# Designing a minibinder against a Burkholderiaceae OmpA-like domain-containing protein

Target sequence: MLMLLAGCQNTPPKHGLTAAQITALKQAGFHETDEGWEFGINDKVLFETDKFELQPAAQDVITRVASTLLKVGISTVRVYGYTDSTGSDAHNELLSEQRAKAVADELVVAGMARNGLTPIGAGKSHPVADNGTAEGRAQNRRVAIVISTH

Starting binder sequence: SEEIRRENARKIEELEREILRYATNPADRALALQILEKMKDPAISQRDFEARYRSLKQRIAKAKAAQ

The predicted pose of the binder on its target:
Amino acid sequence: MLMLLAGCQNTPPKHGLTAAQITALKQAGFHETDEGWEFGINDKVLFETDKFELQPAAQDVITRVASTLLKVGISTVRVYGYTDSTGSDAHNELLSEQRAKAVADELVVAGMARNGLTPIGAGKSHPVADNGTAEGRAQNRRVAIVISTH
Amino acid sequence: SEEIRRENARKIEELEREILRYATNPADRALALQILEKMKDPAISQRDFEARYRSLKQRIAKAKAAQ
Repeated sequence: MLMLLAGCQNTPPKHGLTAAQITALKQAGFHETDEGWEFGINDKVLFETDKFELQPAAQDVITRVASTLLKVGISTVRVYGYTDSTGSDAHNELLSEQRAKAVADELVVAGMARNGLTPIGAGKSHPVADNGTAEGRAQNRRVAIVISTH
Repeated sequence: SEEIRRENARKIEELEREILRYATNPADRALALQILEKMKDPAISQRDFEARYRSLKQRIAKAKAAQ
């Protein structure tokens, strides 16, 4: 149903975000992906090693992201925890899930509704850098806040 | 549970005293008190109450360490 009549008074966004929402997301540091829009936060900023309790500096970052989302009316996001390729798969999935939940809890504290948030522990999937180097592994250890456009 | 409600009331009272004592930066204090006010909502789920409790303890610890 893509055929719109000549009446151009209200053209809602098709399956996604308005131009104003996209502009705000870009300005806040979200980048476009195949799934939609993503804001990544390195685990080093968020957590101490092998912990899932947020560090105080992380609270400010998450509050700012939540404020951006609320201002532009975005209420549904997924929160993915990712690890590097080291360690057992079961441990990495559990820790990444606990980390994703901690970030989701802080988004709720910052004012987002719980029923719009889906925390997911994704383990070592979807590396963004070379797991063969220390620098790449550090980049893969992250939490991503994802807005789906489909 | 009435026991949970009593414990939550004690946590709210403790947090309020700590915010007023340690959160001396006005913007930090205002945000902390706003979070605390949400914890007083009788409809709040225990999960959302606990999330706010943990967040405020971290914010207070940061403010306390800055003294």

All structures and outcomes here are computed, and none is measured by experiment.

## Arg52Asp

Each variant is compared with the reference, the best design so far, which is initially the starting binder. Is Arg52Asp likely to harm binding?

Result: Yes, it is likely to be very harmful. Arg52, on the binder's third helix, lies against target Val109 and hydrogen-bonds to the backbone of target Val108. With aspartate, the model cannot place the binder reliably. A short, charged side chain is probably a poor cover for this nonpolar surface.

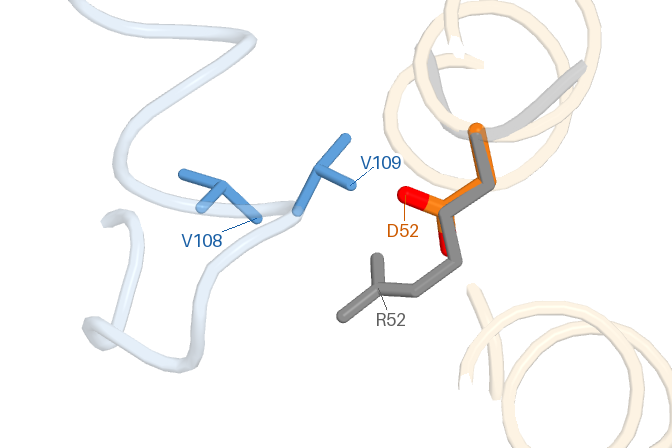
Arg52Asp overlaid on the reference pose near target Val108 and Val109, with the old side chain gray, the new one orange and target residues blue. Only one of the repeated predictions is pictured each time, with dashes for its possible hydrogen bonds; the description keeps to bonds found in a majority of the models.

## Lys62Ala

Is the predicted binding of the Lys62Ala variant stronger or weaker?

Result: Much weaker. Lys62, farther along the third helix, forms a salt bridge with target Asp60. Alanine has neither the charge nor the reach to do so, and no dependable complex emerges. In the starting design, this charge pair may help hold the binder in place.

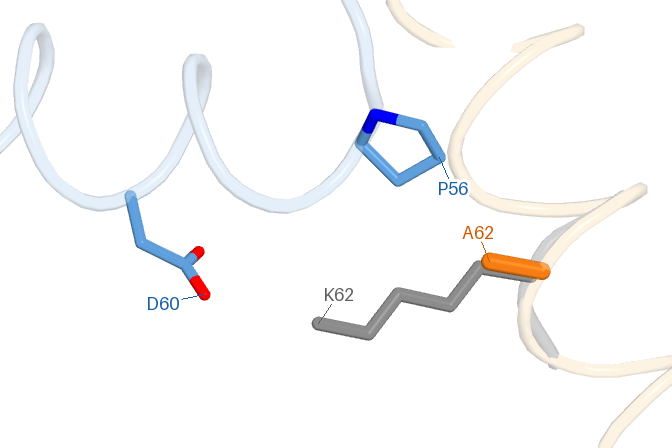
Lys62Ala overlaid on the reference pose near target Pro56 and Asp60.

## Arg59Met

Does Arg59Met weaken predicted binding?

Result: Yes, severely. From the third helix, binder Arg59 touches target Gln59, hydrogen-bonds to target Thr63 and forms a salt bridge with target Glu106. The variant has no trustworthy pose. Methionine is long but uncharged, so this site seems to need arginine's polar tip as well as its length.

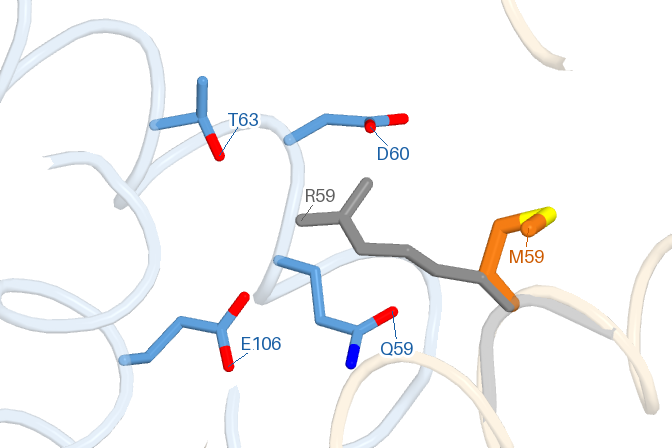
Arg59Met overlaid on the reference pose near target Gln59, Thr63 and Glu106.

## Lys62Trp

How does Lys62Trp compare with the reference?

Result: It probably underperforms. The binder again gives up its salt bridge to target Asp60, and its placement becomes uncertain. A large aromatic ring apparently does not make up for the lost charge.

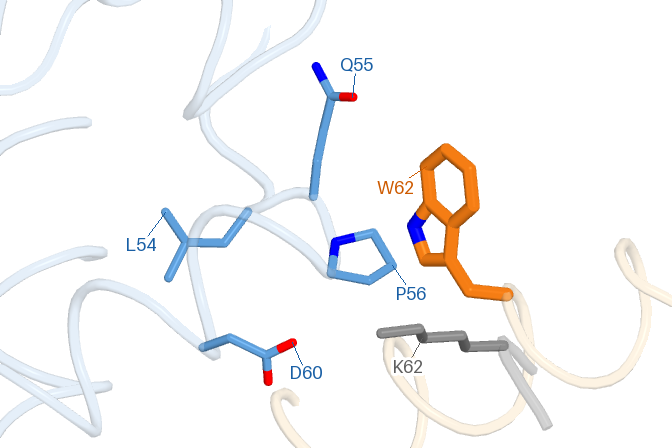
Lys62Trp near target Leu54, Gln55, Pro56 and Asp60.

## Arg47Glu

A colleague expects the Arg47Glu variant to bind more poorly than the reference. Do the predictions agree?

Result: No, it is predicted to bind far more strongly. Arg47, early in the binder's third helix, pairs with target Asp105 but also presses against the like-charged target Arg114. Glutamate keeps touching Arg114 and forms salt bridges with both it and target Lys101.

Two favorable pairings seem to outweigh the new repulsions, between binder Glu47 and target Asp105 and between binder Arg54 and target Lys101. The gain also survives the loss of hydrogen bonds from binder Gln58 to target Leu54 and from binder Arg59 to target Thr63. This variant becomes the reference.

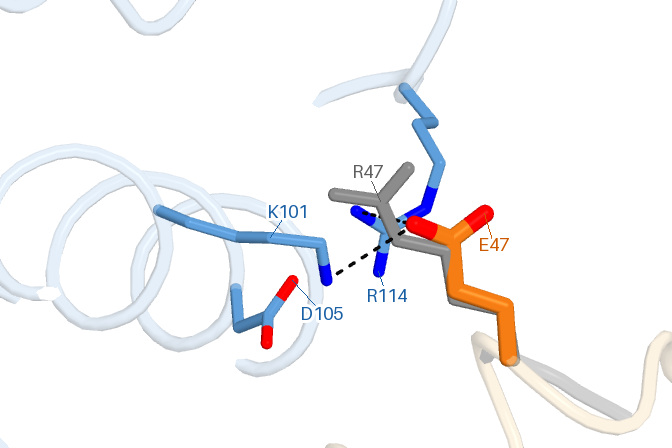
Arg47Glu near target Lys101, Asp105 and Arg114.

## Ile35Val

Is Ile35Val likely to harm binding?

Result: Yes, it is likely harmful. Ile35 reaches from the binder's second helix to target Val109. Valine keeps that contact, and binder Gln58 even regains its hydrogen bond to the backbone of target Leu54. The contacts do not explain the decline, though a side chain one carbon smaller may fit less snugly.

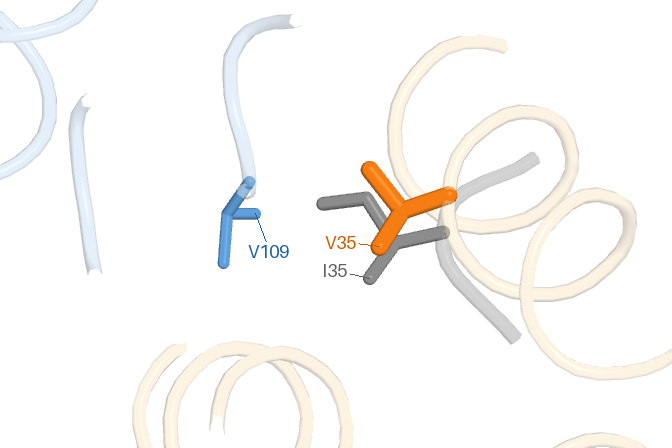
Ile35Val near target Val109.

## Asp48Phe

Would you expect stronger or weaker binding from Asp48Phe?

Result: Far weaker, by prediction. Asp48, on the binder's third helix, joins its neighbor Glu47 in pairing with target Arg114. Phenylalanine replaces that charge with a bulky ring, and the model finds no reliable arrangement. The lost salt bridge, the added bulk or both could be responsible.

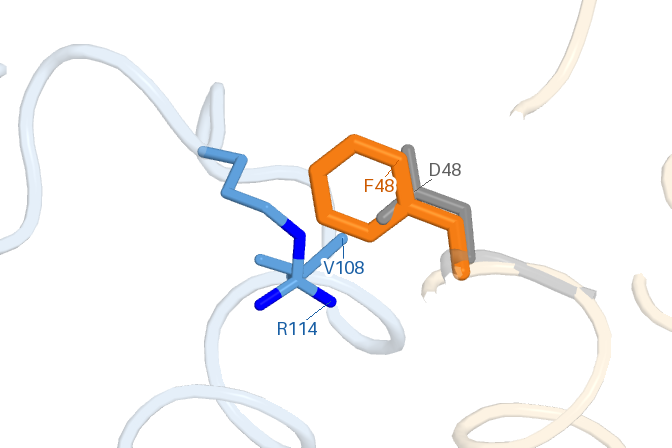
Asp48Phe overlaid on the reference pose near target Val108 and Arg114.

## Arg54His

Does Arg54His weaken binding in the model?

Result: No, predicted binding looks about the same. Binder Arg54, midway along the third helix, forms a salt bridge with target Asp105 while sitting near the positive target Lys101. Histidine makes no lasting contact with the target. Losing an attraction and a repulsion together may roughly cancel out. The reference keeps arginine.

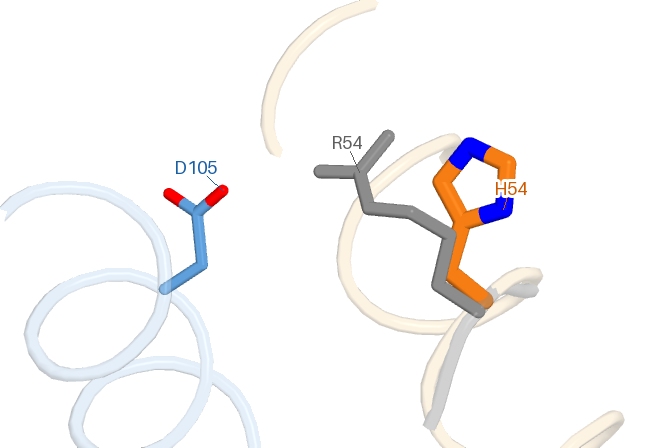
Arg54His near target Asp105.

## Glu47Lys + Gln58Ala

How does Glu47Lys + Gln58Ala fare against the reference?

Result: It probably underperforms by a wide margin. Binder Glu47 bridges target Lys101 and Arg114, whereas binder Gln58, on the same helix, only grazes target Glu53, Leu54, Pro56 and Gln59. The double variant cannot be positioned with confidence. Placing lysine between two positive residues is a plausible cause, but this variant does not separate the two mutations.

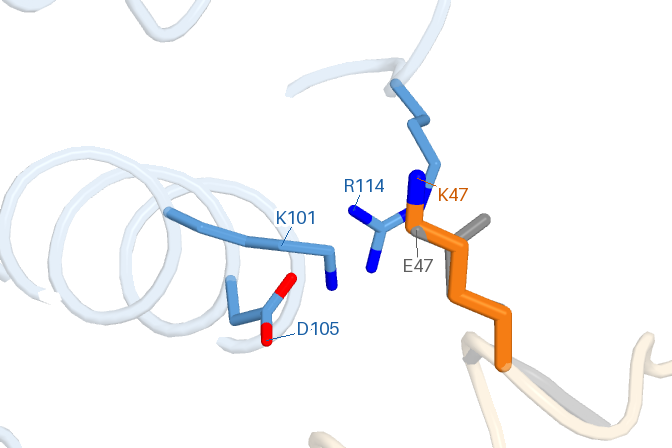
Glu47Lys overlaid on the reference pose near target Lys101, Asp105 and Arg114.

## Glu47Lys + Ala51Val

Suppose a colleague thinks Glu47Lys + Ala51Val binds more poorly than the reference. Does the model support that?

Result: Yes, predicted binding is weaker. Binder Lys47 has neither of glutamate's salt bridges and sits close to the like-charged target Arg114. One helical turn away, binder Val51 rests against target Asp105, as alanine does.

Binder Arg54 also loses its salt bridge to Asp105, and added hydrogen bonds from binder Gln58 and Arg59 do not compensate. The result fits a preference for negative charge at position 47, although valine may contribute.

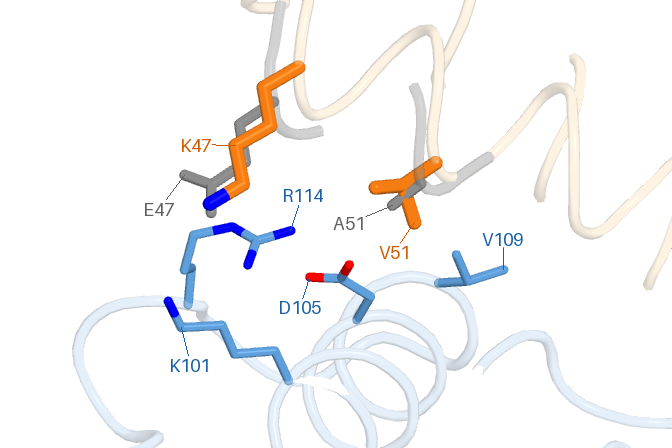
Glu47Lys + Ala51Val near target Lys101, Asp105, Val109 and Arg114.

## Ala51Leu + Arg52Met

Is Ala51Leu + Arg52Met likely to harm binding?

Result: Yes, it is likely harmful. Binder Leu51 keeps alanine's contact with target Asp105 and extends to target Val109, while binder Met52 takes over arginine's contact with Val109. Binder Gln58 and Arg59 gain hydrogen bonds, but binder Glu47 loses both its packing and its salt bridge with target Arg114. The extra nonpolar contact may come at the expense of that charge pair.

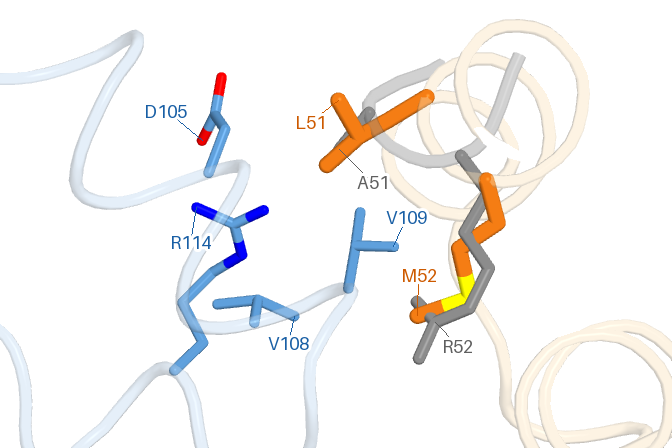
Ala51Leu + Arg52Met near target Asp105, Val108, Val109 and Arg114.

## Ser55Asp + Arg59Glu

Which word fits the predicted binding of Ser55Asp + Arg59Glu: stronger or weaker?

Result: Weaker, and greatly so. Ser55, in the middle of the binder's third helix, hydrogen-bonds to target Gln59 and Glu106 and touches target Val109. Binder Arg59 pairs with the same Glu106. The variant yields no credible complex, plausibly because two new negative charges would face that glutamate. Their separate effects are unknown.

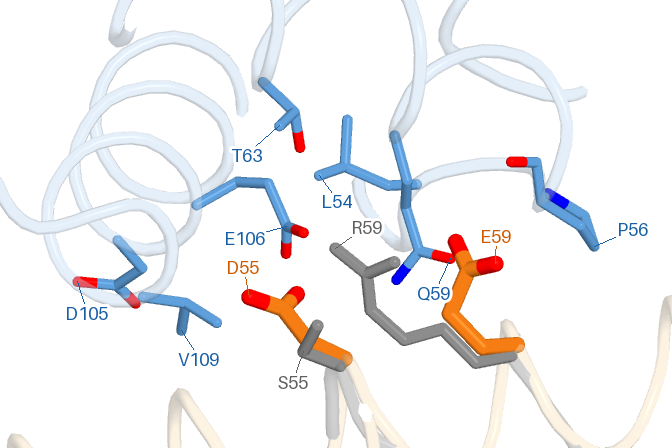
Ser55Asp + Arg59Glu overlaid on the reference pose near target Gln59, Glu106 and Val109.

## Ser55Ala + Arg59Tyr

Does Ser55Ala + Arg59Tyr weaken predicted binding?

Result: Yes, sharply. The mutations remove the serine hydroxyl and the arginine charge that both engage target Glu106. The binder adopts a different pose, with its Tyr59 against target Ala90 and Leu94 and its Ala55 just brushing target Leu94, Glu97 and Gln98. This suggests that the original polar pair helps specify where the binder docks.

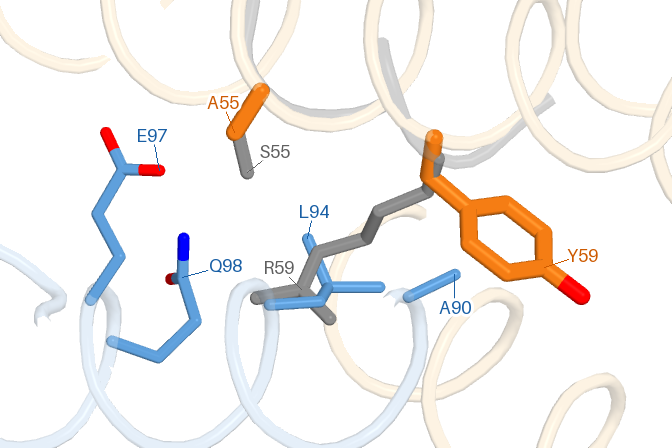
Ser55Ala + Arg59Tyr near target Ala90, Leu94, Glu97 and Gln98, with the reference binder overlaid on the variant's pose.

## Arg52Met

How does Arg52Met on its own compare with the reference?

Result: It probably outperforms it. In the reference, binder Arg52 touches target Val109 but no longer makes its original hydrogen bond. Methionine keeps the contact without bringing a charge to this nonpolar surface. Binder Asp48 also gains contact with target Val108, and binder Arg59 recovers its hydrogen bond to target Thr63.

Since methionine helps alone, leucine at position 51 is the likely liability in Ala51Leu + Arg52Met. Arg52Met joins Arg47Glu in the reference.

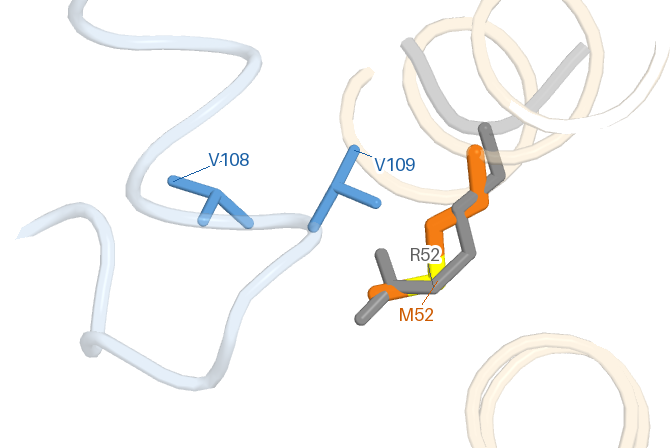
Arg52Met near target Val108 and Val109.

## Lys38Arg + Ala43Asp

A colleague suspects that Lys38Arg + Ala43Asp binds more poorly than the reference. Is that the prediction?

Result: Yes, it is predicted to bind far more poorly. Lys38, on the binder's second helix, lightly touches target Val109, Ala110 and Gly111, whereas arginine settles against target Gly111 and Ala113. Binder position 43, in a loop, makes no consistent contact as either alanine or aspartate.

The pose shifts, bringing binder Ile35 onto target Ala110 and binder Met52 onto target Val108. Binder Glu47 loses its salt bridge to target Lys101 and its packing against target Arg114, which may cost more than the new contacts provide.

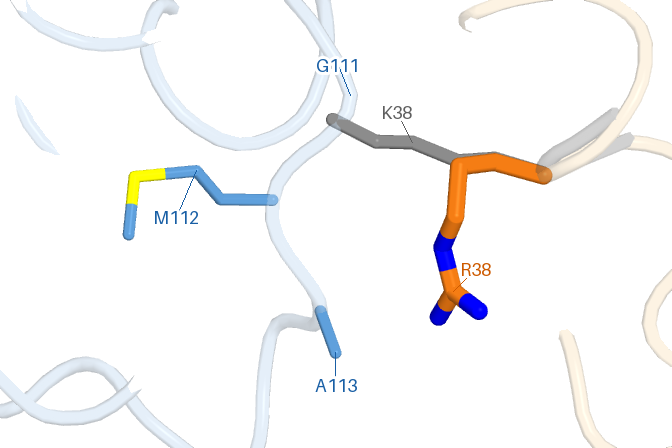
Lys38Arg near target Gly111, Met112 and Ala113, with the reference binder overlaid on the variant's pose.

## Asp28Lys

Is Asp28Lys likely to harm binding?

Result: No, it is likely neutral. Position 28, on the binder's second helix, has no persistent target contact with either side chain, which probably explains why reversing its charge matters so little. The mutation is not carried forward.

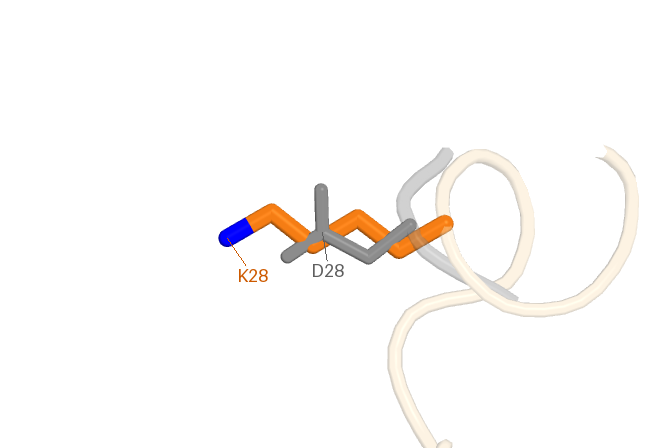
Asp28Lys, with no target residue close enough to be drawn.

## Asp48Asn + Arg54Gln

Is Asp48Asn + Arg54Gln expected to bind more strongly or more weakly?

Result: Much more weakly, the model predicts. Binder Asp48 touches target Val108 and pairs with target Arg114, while binder Arg54 pairs with target Asp105. Neutral amides can form neither salt bridge, and the binder's position becomes uncertain. The earlier tolerance of Arg54His makes the lost charge at position 48 the stronger suspect, though it is not tested alone.

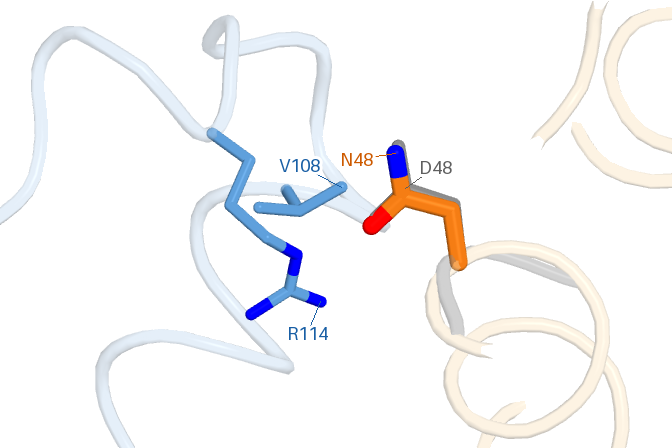
Asp48Asn overlaid on the reference pose near target Val108 and Arg114.

## Lys38Arg

Does Lys38Arg by itself weaken predicted binding?

Result: Yes, drastically. No reliable pose remains, so this mutation is damaging even without Ala43Asp. Binder Lys38's faint contacts with target Val109, Ala110 and Gly111 do not account for so large an effect. Arginine keeps the charge, but its broader tip may fit poorly where this target helix ends.

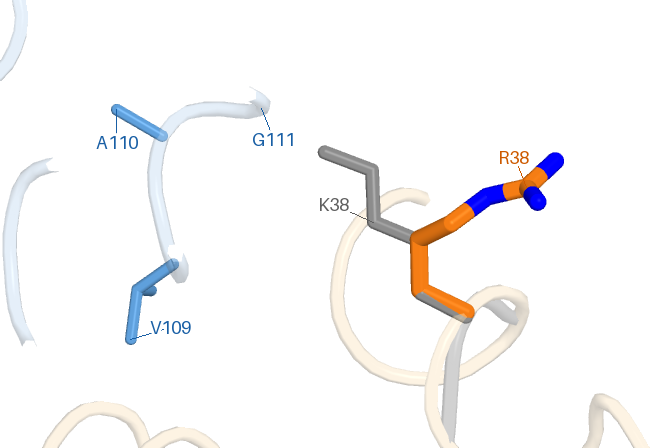
Lys38Arg overlaid on the reference pose near target Val109, Ala110 and Gly111.

## Gln58Thr + Lys62Ala

How does Gln58Thr + Lys62Ala compare with the reference?

Result: It probably outperforms it. In the reference, binder Gln58 hydrogen-bonds to target Gln59 and the backbone of target Leu54, while binder Lys62 touches target Pro56 and pairs with target Asp60. The variant gives up these polar links. Its Thr58 fits against target Pro56 and Gln59, and its Ala62 stays against Pro56.

Two compact side chains may suit the proline ring well enough to make the salt bridge dispensable. Lys62Ala alone is predicted to be very harmful in the starting design, so its effect seems to depend on context, whether Thr58 or the mutations adopted earlier. Both mutations are kept.

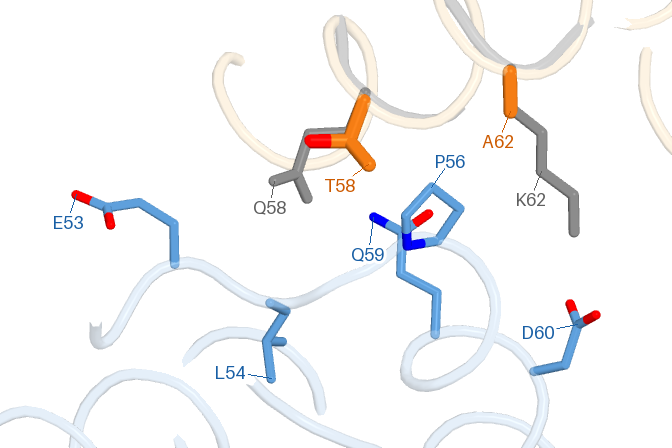
Gln58Thr + Lys62Ala near target Leu54, Pro56, Gln59 and Asp60.

## The best design

The best design carries Arg47Glu + Arg52Met + Gln58Thr + Lys62Ala. It is predicted to bind far better than the starting binder, and its interface is modelled with confidence.

Final binder sequence: SEEIRRENARKIEELEREILRYATNPADRALALQILEKMKDPAISQEDFEAMYRSLKTRIAAAKAAQ

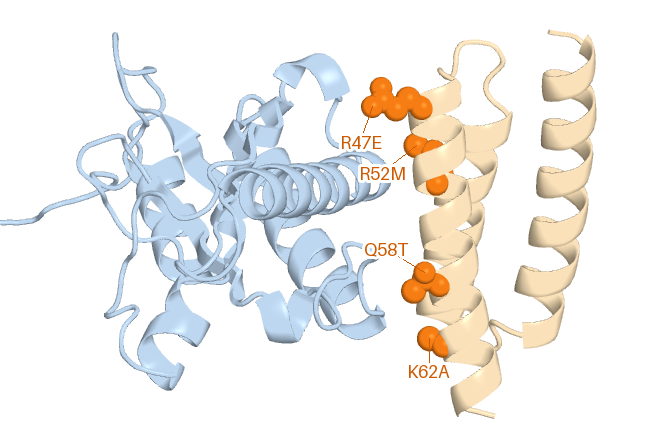
The whole final complex, with the target pale blue, the binder pale orange and the side chains that differ from the start as orange spheres.

## What this target wants from a binder

The predictions favor an interface carried mainly by the binder's third helix. Near its start, they favor acidic side chains: Glu47 pairs with target Lys101 and Arg114, and Asp48 also pairs with Arg114. Designs with a positive charge at 47 or no charge at 48 fare worse.

Around target Val109, they favor nonpolar contact from binder Ile35 and Met52, with a small residue at 51. They disfavor valine at 35, aspartate at 52 and, by inference, leucine at 51. Binder Lys38, which hydrogen-bonds to the backbone of target Val109 in the final model, is best left alone, since even arginine is poorly tolerated.

Facing target Gln59 and Glu106, the predictions favor keeping binder Ser55 and Arg59. Every variant that replaces Arg59, alone or with Ser55, loses the pose. Beside target Pro56, they favor compact Thr58 and Ala62 together, but disfavor removing Lys62 on its own from the starting design. Binder positions 28 and 54 appear more forgiving, each accepting the one substitution tested there alone.